Our target was a DUF6894 domain-containing protein from Methylobacterium.

Target sequence: MPRYYFDVQNGDMVCDDRGTECPDLNGVKRHMKELIASLIWNTIQSHRDQLVCRILVRDQNGNVIYMSAVSYNGAWVDFSTRAA

Starting nanobody, numbered sequentially along the chain: QVQLVESGGGLVQPGGSLRLSCAASGFSILYAVMGWYRQAPGKQRELVARFDILGPPEYADSVKGRFTISGDNAKNTVYLQMNSLKPEDTAVYYCNALMLNLRDLATALDYWGQGTQVTVSS

The two are predicted to dock like this:
């Protein structure tokens, strides 16, 4: 089963040295969704409202075959009215 | 099949240093908020340090400037470098992994190691 590597770049590159076996490109996208969900969740869980990163998927030959840009930005707004 | 195995604890004199290791298996540390907690006898478990792959670490005020959390993605291992150790740092130190629970977003998957004893005494 082919192995793919999901590097995360946020200024610096965090390399995925272990990789994940995926049966096909749909498997790659499923794993990508899980990673994206985890990164956003981890950011929020760590009390941060901002995440900007890229995920680069490499095949076994080292070629980048897919890239996703991820941005999450939250902010509280000033509500000066109490709800009734 | 998630396992967290701590090592590196021991007896050290005040002012000394130790490095704790937490080897993770069954998941990638890239997907988790990884942390170190400690519990002294008769006290509640308290956060020492935690981080995720993309953010700055958080530290308890009592350890800031003395302790450093870091990770080695290739070894799937998290470290806690403890410098300038004090008697009040004496505790069992636990590795923790906190992960998204896709089955119930109101809760988290929360995994703990068995702990490693750190003792700081003259």
């Amino acid at each position: 089963m082919p192995r793919y590597y999901f590097d995360v770049q946020n200024g610096d590159m965090v390399c995925d040295d272990r990789g994940t076996e995926c049966p096909d490109l749909n498997g790659v996208k499923r794993h990508m969704k899980e990673l994206i969900a985890s990164l956003i969740w981890n950011t929020i869980q760590s009390h941060r409202d901002q995440l900007v990163c890229r995920i680069l998927v490499r095949d076994q030959n080292g070629n980048v075959i897919y890239m996703s840009a991820v941005s999450y930005n939250g902010a509280w707004v000033d509500f000066s009215t109490r709800a009734a | 099949q998630v396992q967290l195995v701590e090592s590196g604890g021991g007896l050290v004199q005040p002012g000394g240093s130790l490095r704790l290791s937490c080897a993770a298996s069954g998941f990638s540390i890239l997907y988790a908020v990884m942390g170190w907690y400690r519990q002294a006898p008769g006290k509640q478990r308290e956060l020492v340090a935690r981080f995720d792959i993309l953010g700055p670490p958080e530290y308890a005020d009592s350890v800031k400037g003395r302790f450093t959390i870091s990770g080695d993605n290739a070894k799937n291992t998290v470290y806690l470098q403890m410098n300038s150790l004090k008697p009040e740092d004496t505790a069992v130190y636990y590795c923790n992994a906190l992960m998204l629970n896709l089955r119930d977003l109101a809760t988290a998957l929360d995994y703990w190691g068995q702990g490693t004893q750190v003792t700081v005494s003259s």

Every structure and outcome you'll hear about is a computed prediction, with no experimental measurement behind it.

## Design 1: positions 33 and 105

The model said that V33→I and L105→P strengthened the interface. In the binder's CDR1, V33 had rested against N42 on a target helix, and the longer isoleucine reached Q45 as well. In CDR3, L105 had made no steady contact, while proline grazed the target's W41. Meanwhile, the binder's L54 lost a backbone hydrogen bond to the target's N10. We couldn't credit either substitution alone, and both entered the parent sequence, the best design so far.

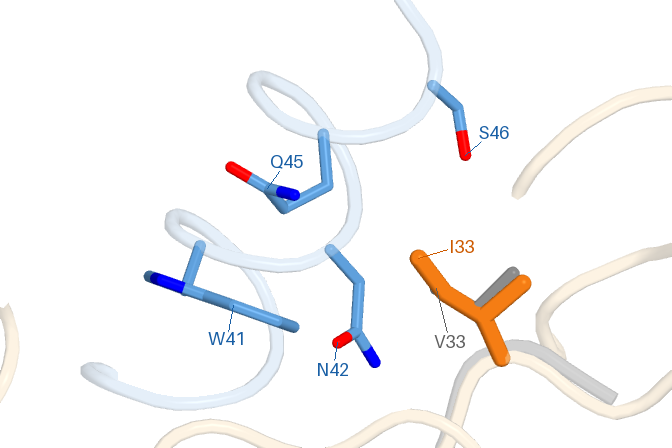
V33→I beside target W41, N42, Q45 and S46, with the old side chain gray, the new one orange and target residues blue. Dashes in these pictures mark polar contacts in a single prediction; the description keeps to bonds found in a majority of the models.

## Design 2: positions 100 and 102

With L100→I and L102→P in CDR3, the binder was predicted to grip about as tightly as the parent sequence. Isoleucine, equally large and nonpolar, kept leucine's contacts with target A37 and W41. Proline gave up L102's contact with target E34, while the binder's P105 gained a backbone hydrogen bond to W41. Those changes may have offset each other. We kept neither substitution.

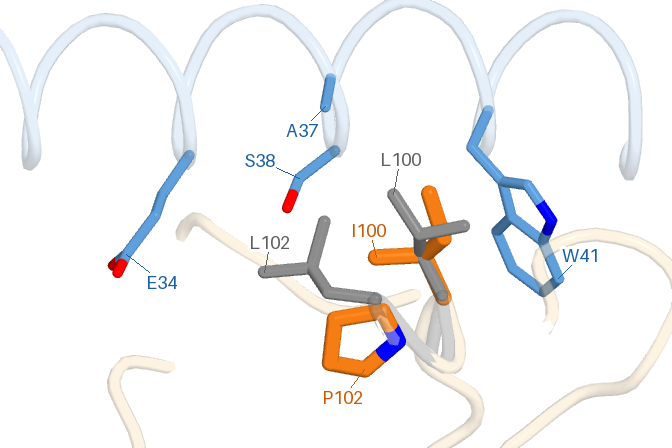
L100→I and L102→P with target E34, A37, S38 and W41.

## Design 3: position 104

Modeling suggested that, upon D104→N, the binder roughly retained its affinity. Neither side chain at this CDR3 position made steady contact with the target, so removing the charge probably mattered little. The parent sequence stood.

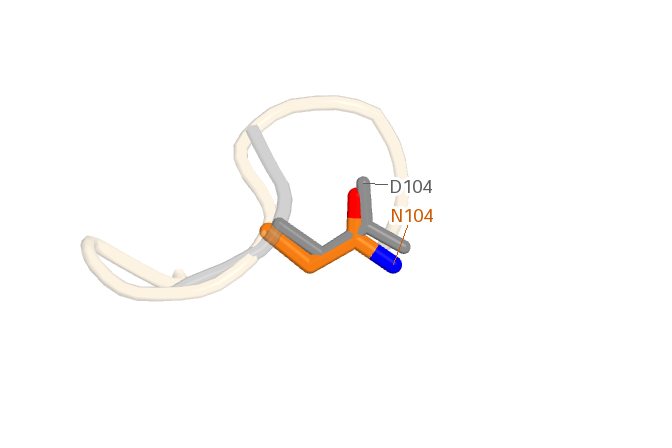
D104→N, with no target residue near enough to draw.

## Design 4: positions 33, 56, 100 and 102

When the binder took on I33→Y, P56→I, L100→F and L102→Y, the predicted result was a large loss of binding. The model couldn't place it reliably, so we had no new contacts to read. Aromatic rings had replaced side chains lying along the target's helix, from E34 to Q45, and CDR2 had lost a rigid proline near target R48. Crowding was plausible but unproven, and we dropped the set.

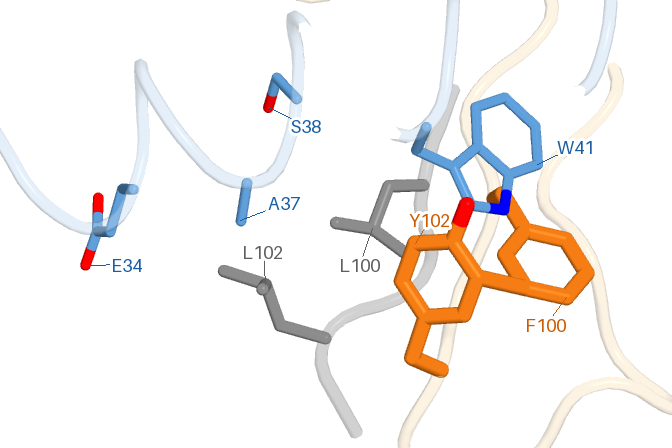
L100→F and L102→Y laid onto the parent's pose, beside target E34, A37, S38 and W41.

## Design 5: positions 30, 31, 52 and 54

For L30→S, Y31→R, D52→Y and L54→E, the computed change in binding was a steep decrease, with no trustworthy pose. In the parent sequence, L30 had touched target D16, Y31 had lain along the helix, and D52 had formed a salt bridge with target R48. L54 had nestled among target V8, L39, L51 and C53. Removing that salt bridge or putting a charge in that nonpolar patch could each have been costly, but we couldn't assign blame. Nothing carried forward.

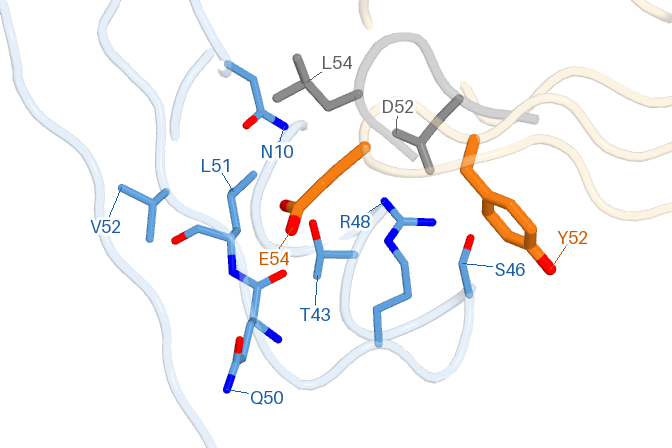
L54→E and D52→Y laid onto the parent's pose, near target N10, T43, S46, R48 and L51.

## Design 6: position 100

According to the model, L100→D weakened the interface. Leucine had covered target A37 and W41, whereas aspartate reached only W41. A short, charged side chain was probably a poor match for a methyl group and an indole ring. Leucine stayed.

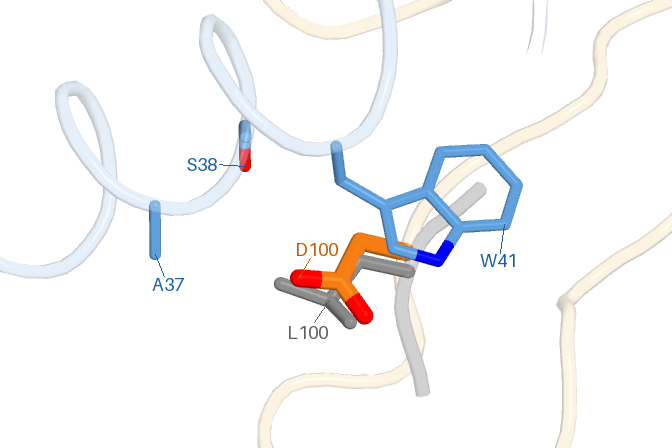
L100→D beside target A37, S38 and W41.

## Design 7: positions 33, 52, 98 and 100

Once I33→L, D52→N, L98→G and L100→G were made, the predicted grip was far looser than the parent's. The glycines removed the CDR3 side chains that had covered target W41. Neutral N52 lost the salt bridge to target R48, and L33 no longer reached Q45. New hydrogen bonds appeared, including backbone bonds from L33 to target N42 and from G100 to target S38, but apparently couldn't compensate. We kept the parent sequence.

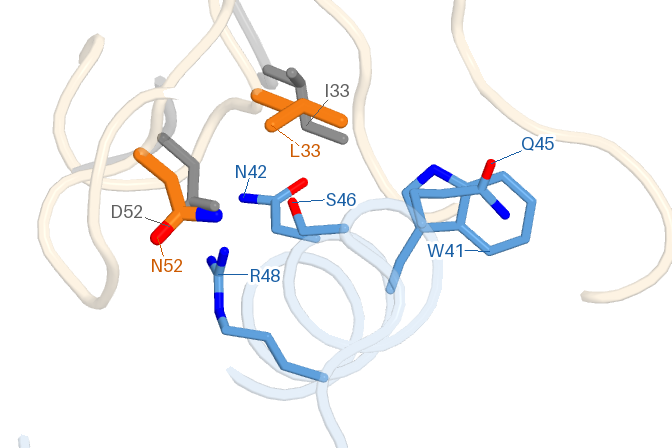
I33→L and D52→N with target W41, N42, Q45, S46 and R48.

## Design 8: positions 31, 53, 99 and 108

Modeling suggested that, upon Y31→R, I53→L, M99→G and A108→H, the binder gained affinity. Tyrosine had hydrogen-bonded to the target's H31. Arginine instead formed a salt bridge with target E34 and a hydrogen bond to S38, while keeping the L35 contact and the backbone bond to N42. Its long stem and positive tip seemed to suit this partly nonpolar, partly acidic helix face.

In CDR2, L53 only brushed target V14, where isoleucine had leaned on V14 and L39. In CDR3, G99 still grazed target W41 and H108 still rested on it. The binder's L30 picked up target V8 and L39, and its L54 regained the bond to N10 but left L51 and C53. This design became the parent sequence, though it couldn't tell us which substitution mattered.

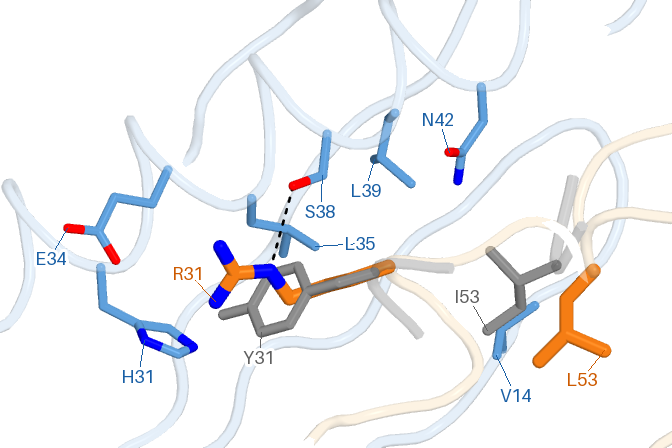
Y31→R and I53→L with target V14, H31, E34, L35, S38, L39 and N42.

## Design 9: position 55

When the binder took on G55→D in CDR2, the modeled result was a large loss of binding. Glycine had only skimmed target R48, and aspartate formed a salt bridge with it. But look at what else happened: the binder's P56 lost R48, its D52 lost N42, and its L30 lost L39. The loop may have needed glycine's small size or backbone freedom to seat its neighbors. Glycine stayed.

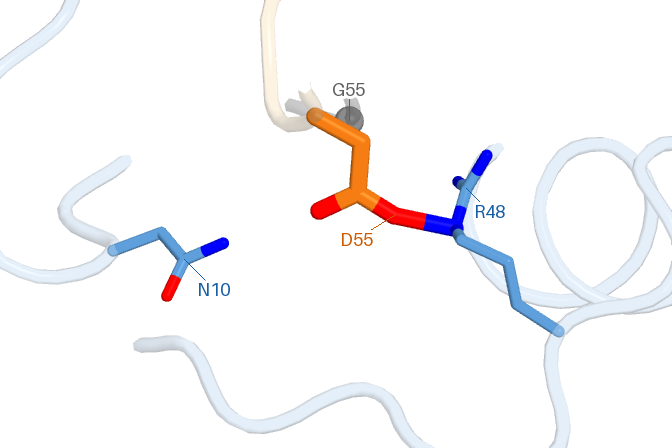
G55→D beside target N10 and R48.

## Design 10: positions 30, 31, 55 and 102

For L30→F, R31→S, G55→H and L102→F, the predicted change in binding was a sharp decrease, and no reliable pose emerged. Serine couldn't supply arginine's salt bridge to target E34. Phenylalanines added bulk where leucines had met target V8, L35, L39 and E34, and glycine 55 was gone again. Any of these might have hurt, and none was retained.

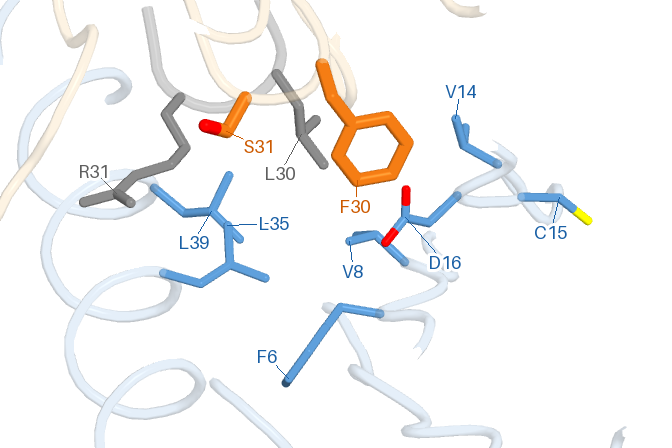
L30→F and R31→S near target F6, V8, V14, L35 and L39.

## Design 11: positions 30, 54, 55 and 56

The model said that L30→V, L54→V, G55→D and P56→V greatly weakened the interface. The shorter V30 only brushed the nonpolar patch that leucine had pressed against. V54 kept target V8 and the bond to N10 but lost L39, and V56 lost proline's contact with target R48. D55 again paired with R48. Since G55→D alone had been so costly, we couldn't judge the valines separately. The parent sequence stood.

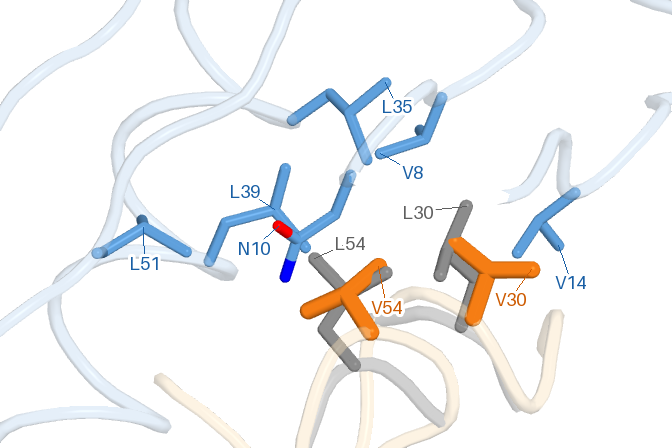
L54→V and L30→V with target V8, N10, V14, L35, L39 and L51.

## Design 12: position 31

With R31→Y, the binder was expected to grip more loosely than the parent sequence. Tyrosine recovered its hydrogen bond to target H31 but gave up the E34 salt bridge and the S38 hydrogen bond. The binder's L30 also slipped off target V8 and L39. This reversal isolated position 31, suggesting that arginine had contributed to the gain in design 8, perhaps partly by positioning its neighbor. We kept arginine.

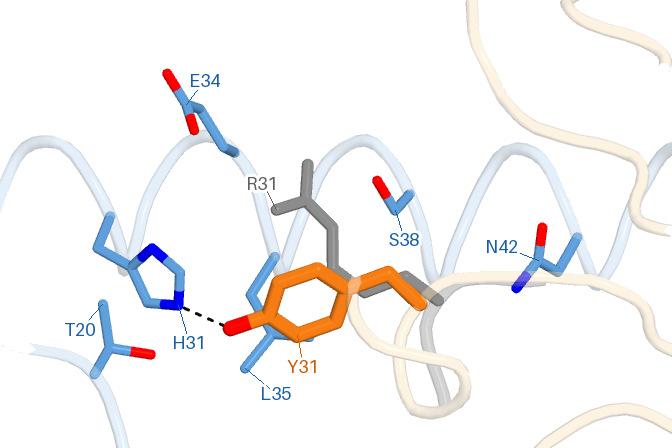
R31→Y with target T20, H31, E34, L35, S38 and N42.

## Design 13: positions 56 and 100

Modeling suggested that, upon P56→W and L100→Y, the binder lost much of its affinity. No dependable pose came out. Proline had rested on target R48, and leucine on A37 and W41. The larger rings may not have fitted, though we couldn't say which was responsible. Both were discarded.

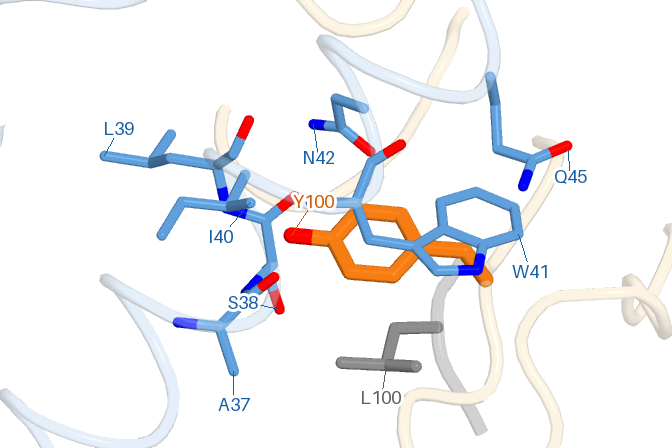
L100→Y laid onto the parent's pose, near target A37, S38, W41 and N42.

## Design 14: position 30

When the binder took on L30→I in CDR1, the predicted result was an improvement in binding. Leucine had contacted target V8, L35 and L39, whereas isoleucine sat against V8 and V14. Its earlier branch point may have suited that side of the nonpolar patch, but the contacts alone didn't explain the gain. I30 entered the parent sequence.

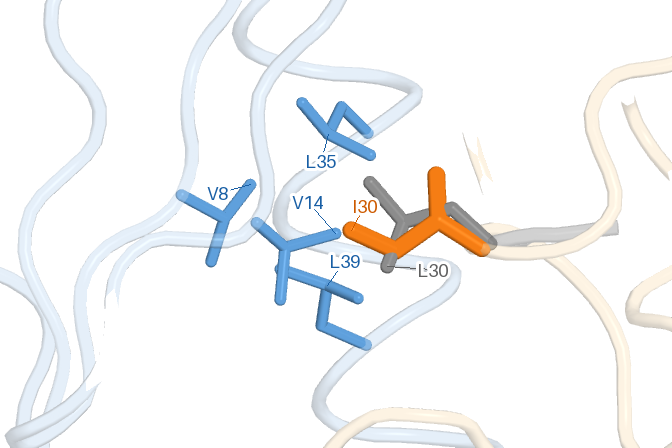
L30→I beside target V8, V14, L35 and L39.

## Design 15: positions 100 and 107

For L100→F and T107→G in CDR3, the computed change in binding was a decrease. Phenylalanine kept target A37 and W41 but lost S38, which leucine reached in this parent. Position 107 made no steady contact either way, although glycine could have loosened the loop. We couldn't separate the effects and kept neither substitution.

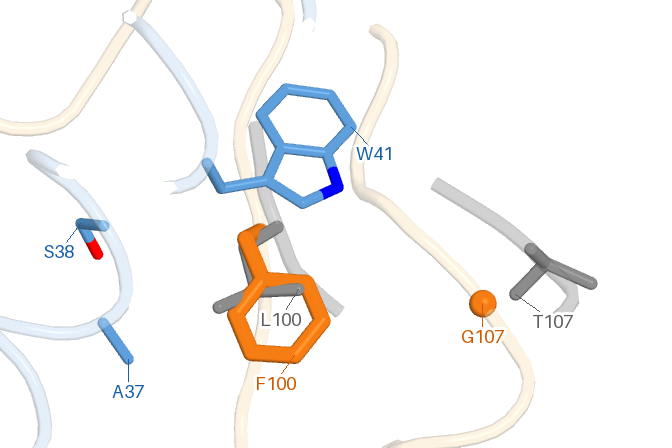
L100→F and T107→G with target A37, S38 and W41.

## Design 16: positions 55 and 100

In the model, G55→L and L100→V severely weakened the interface, and the binder's placement became uncertain. Valine offered less reach toward target A37, S38 and W41, while leucine added bulk near target R48. The outcome fitted a need for glycine at 55 without isolating it. The parent sequence stayed unchanged.

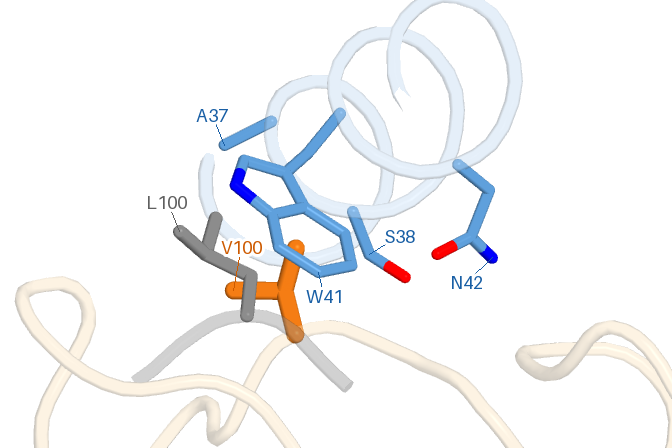
L100→V beside target A37, S38, W41 and N42.

## What the predictions favored

Design 14 was the best overall, carrying L30→I, Y31→R, V33→I, I53→L, M99→G, L105→P and A108→H. It was predicted to bind far better than the starting nanobody, with a confidently modeled interface.

Its sequence was: QVQLVESGGGLVQPGGSLRLSCAASGFSIIRAIMGWYRQAPGKQRELVARFDLLGPPEYADSVKGRFTISGDNAKNTVYLQMNSLKPEDTAVYYCNALGLNLRDPATHLDYWGQGTQVTVSS

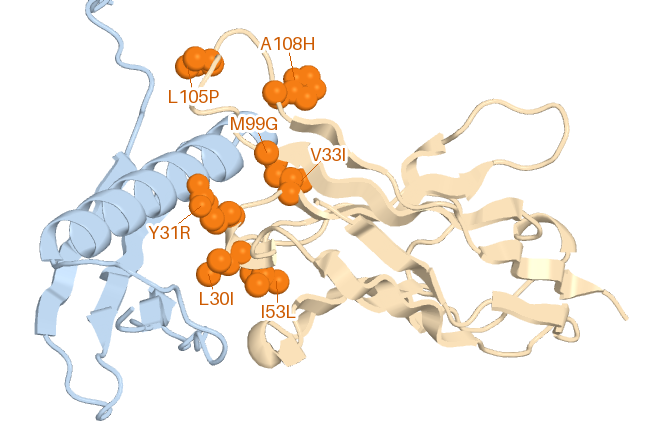
The final complex, with the target pale blue, the binder pale orange and side chains that differ from the start as orange spheres.

So what did this target want? Along its helix, the predictions favored arginine at binder position 31, pairing with E34 and hydrogen-bonding to S38. They favored medium-sized nonpolar side chains around target W41, with binder L98 and L100 joined by H108. Binder I33 and D52 met target N42, and L102 lay against E34.

The target's nonpolar patch around V8, V14 and L39 suited isoleucine at binder position 30 and leucine at 54. Target R48 was served by an acidic side chain at 52 and proline at 56, with glycine kept at 55. The binder's framework also took part, with N73, A74 and N76 against the target's loop from V14 to R18.

The predictions argued against a negative charge at binder position 100 and against replacing G55, even to gain a salt bridge. Designs that stripped the side chains covering W41 or put aromatic rings at 100 also fared poorly, though those substitutions always came with others.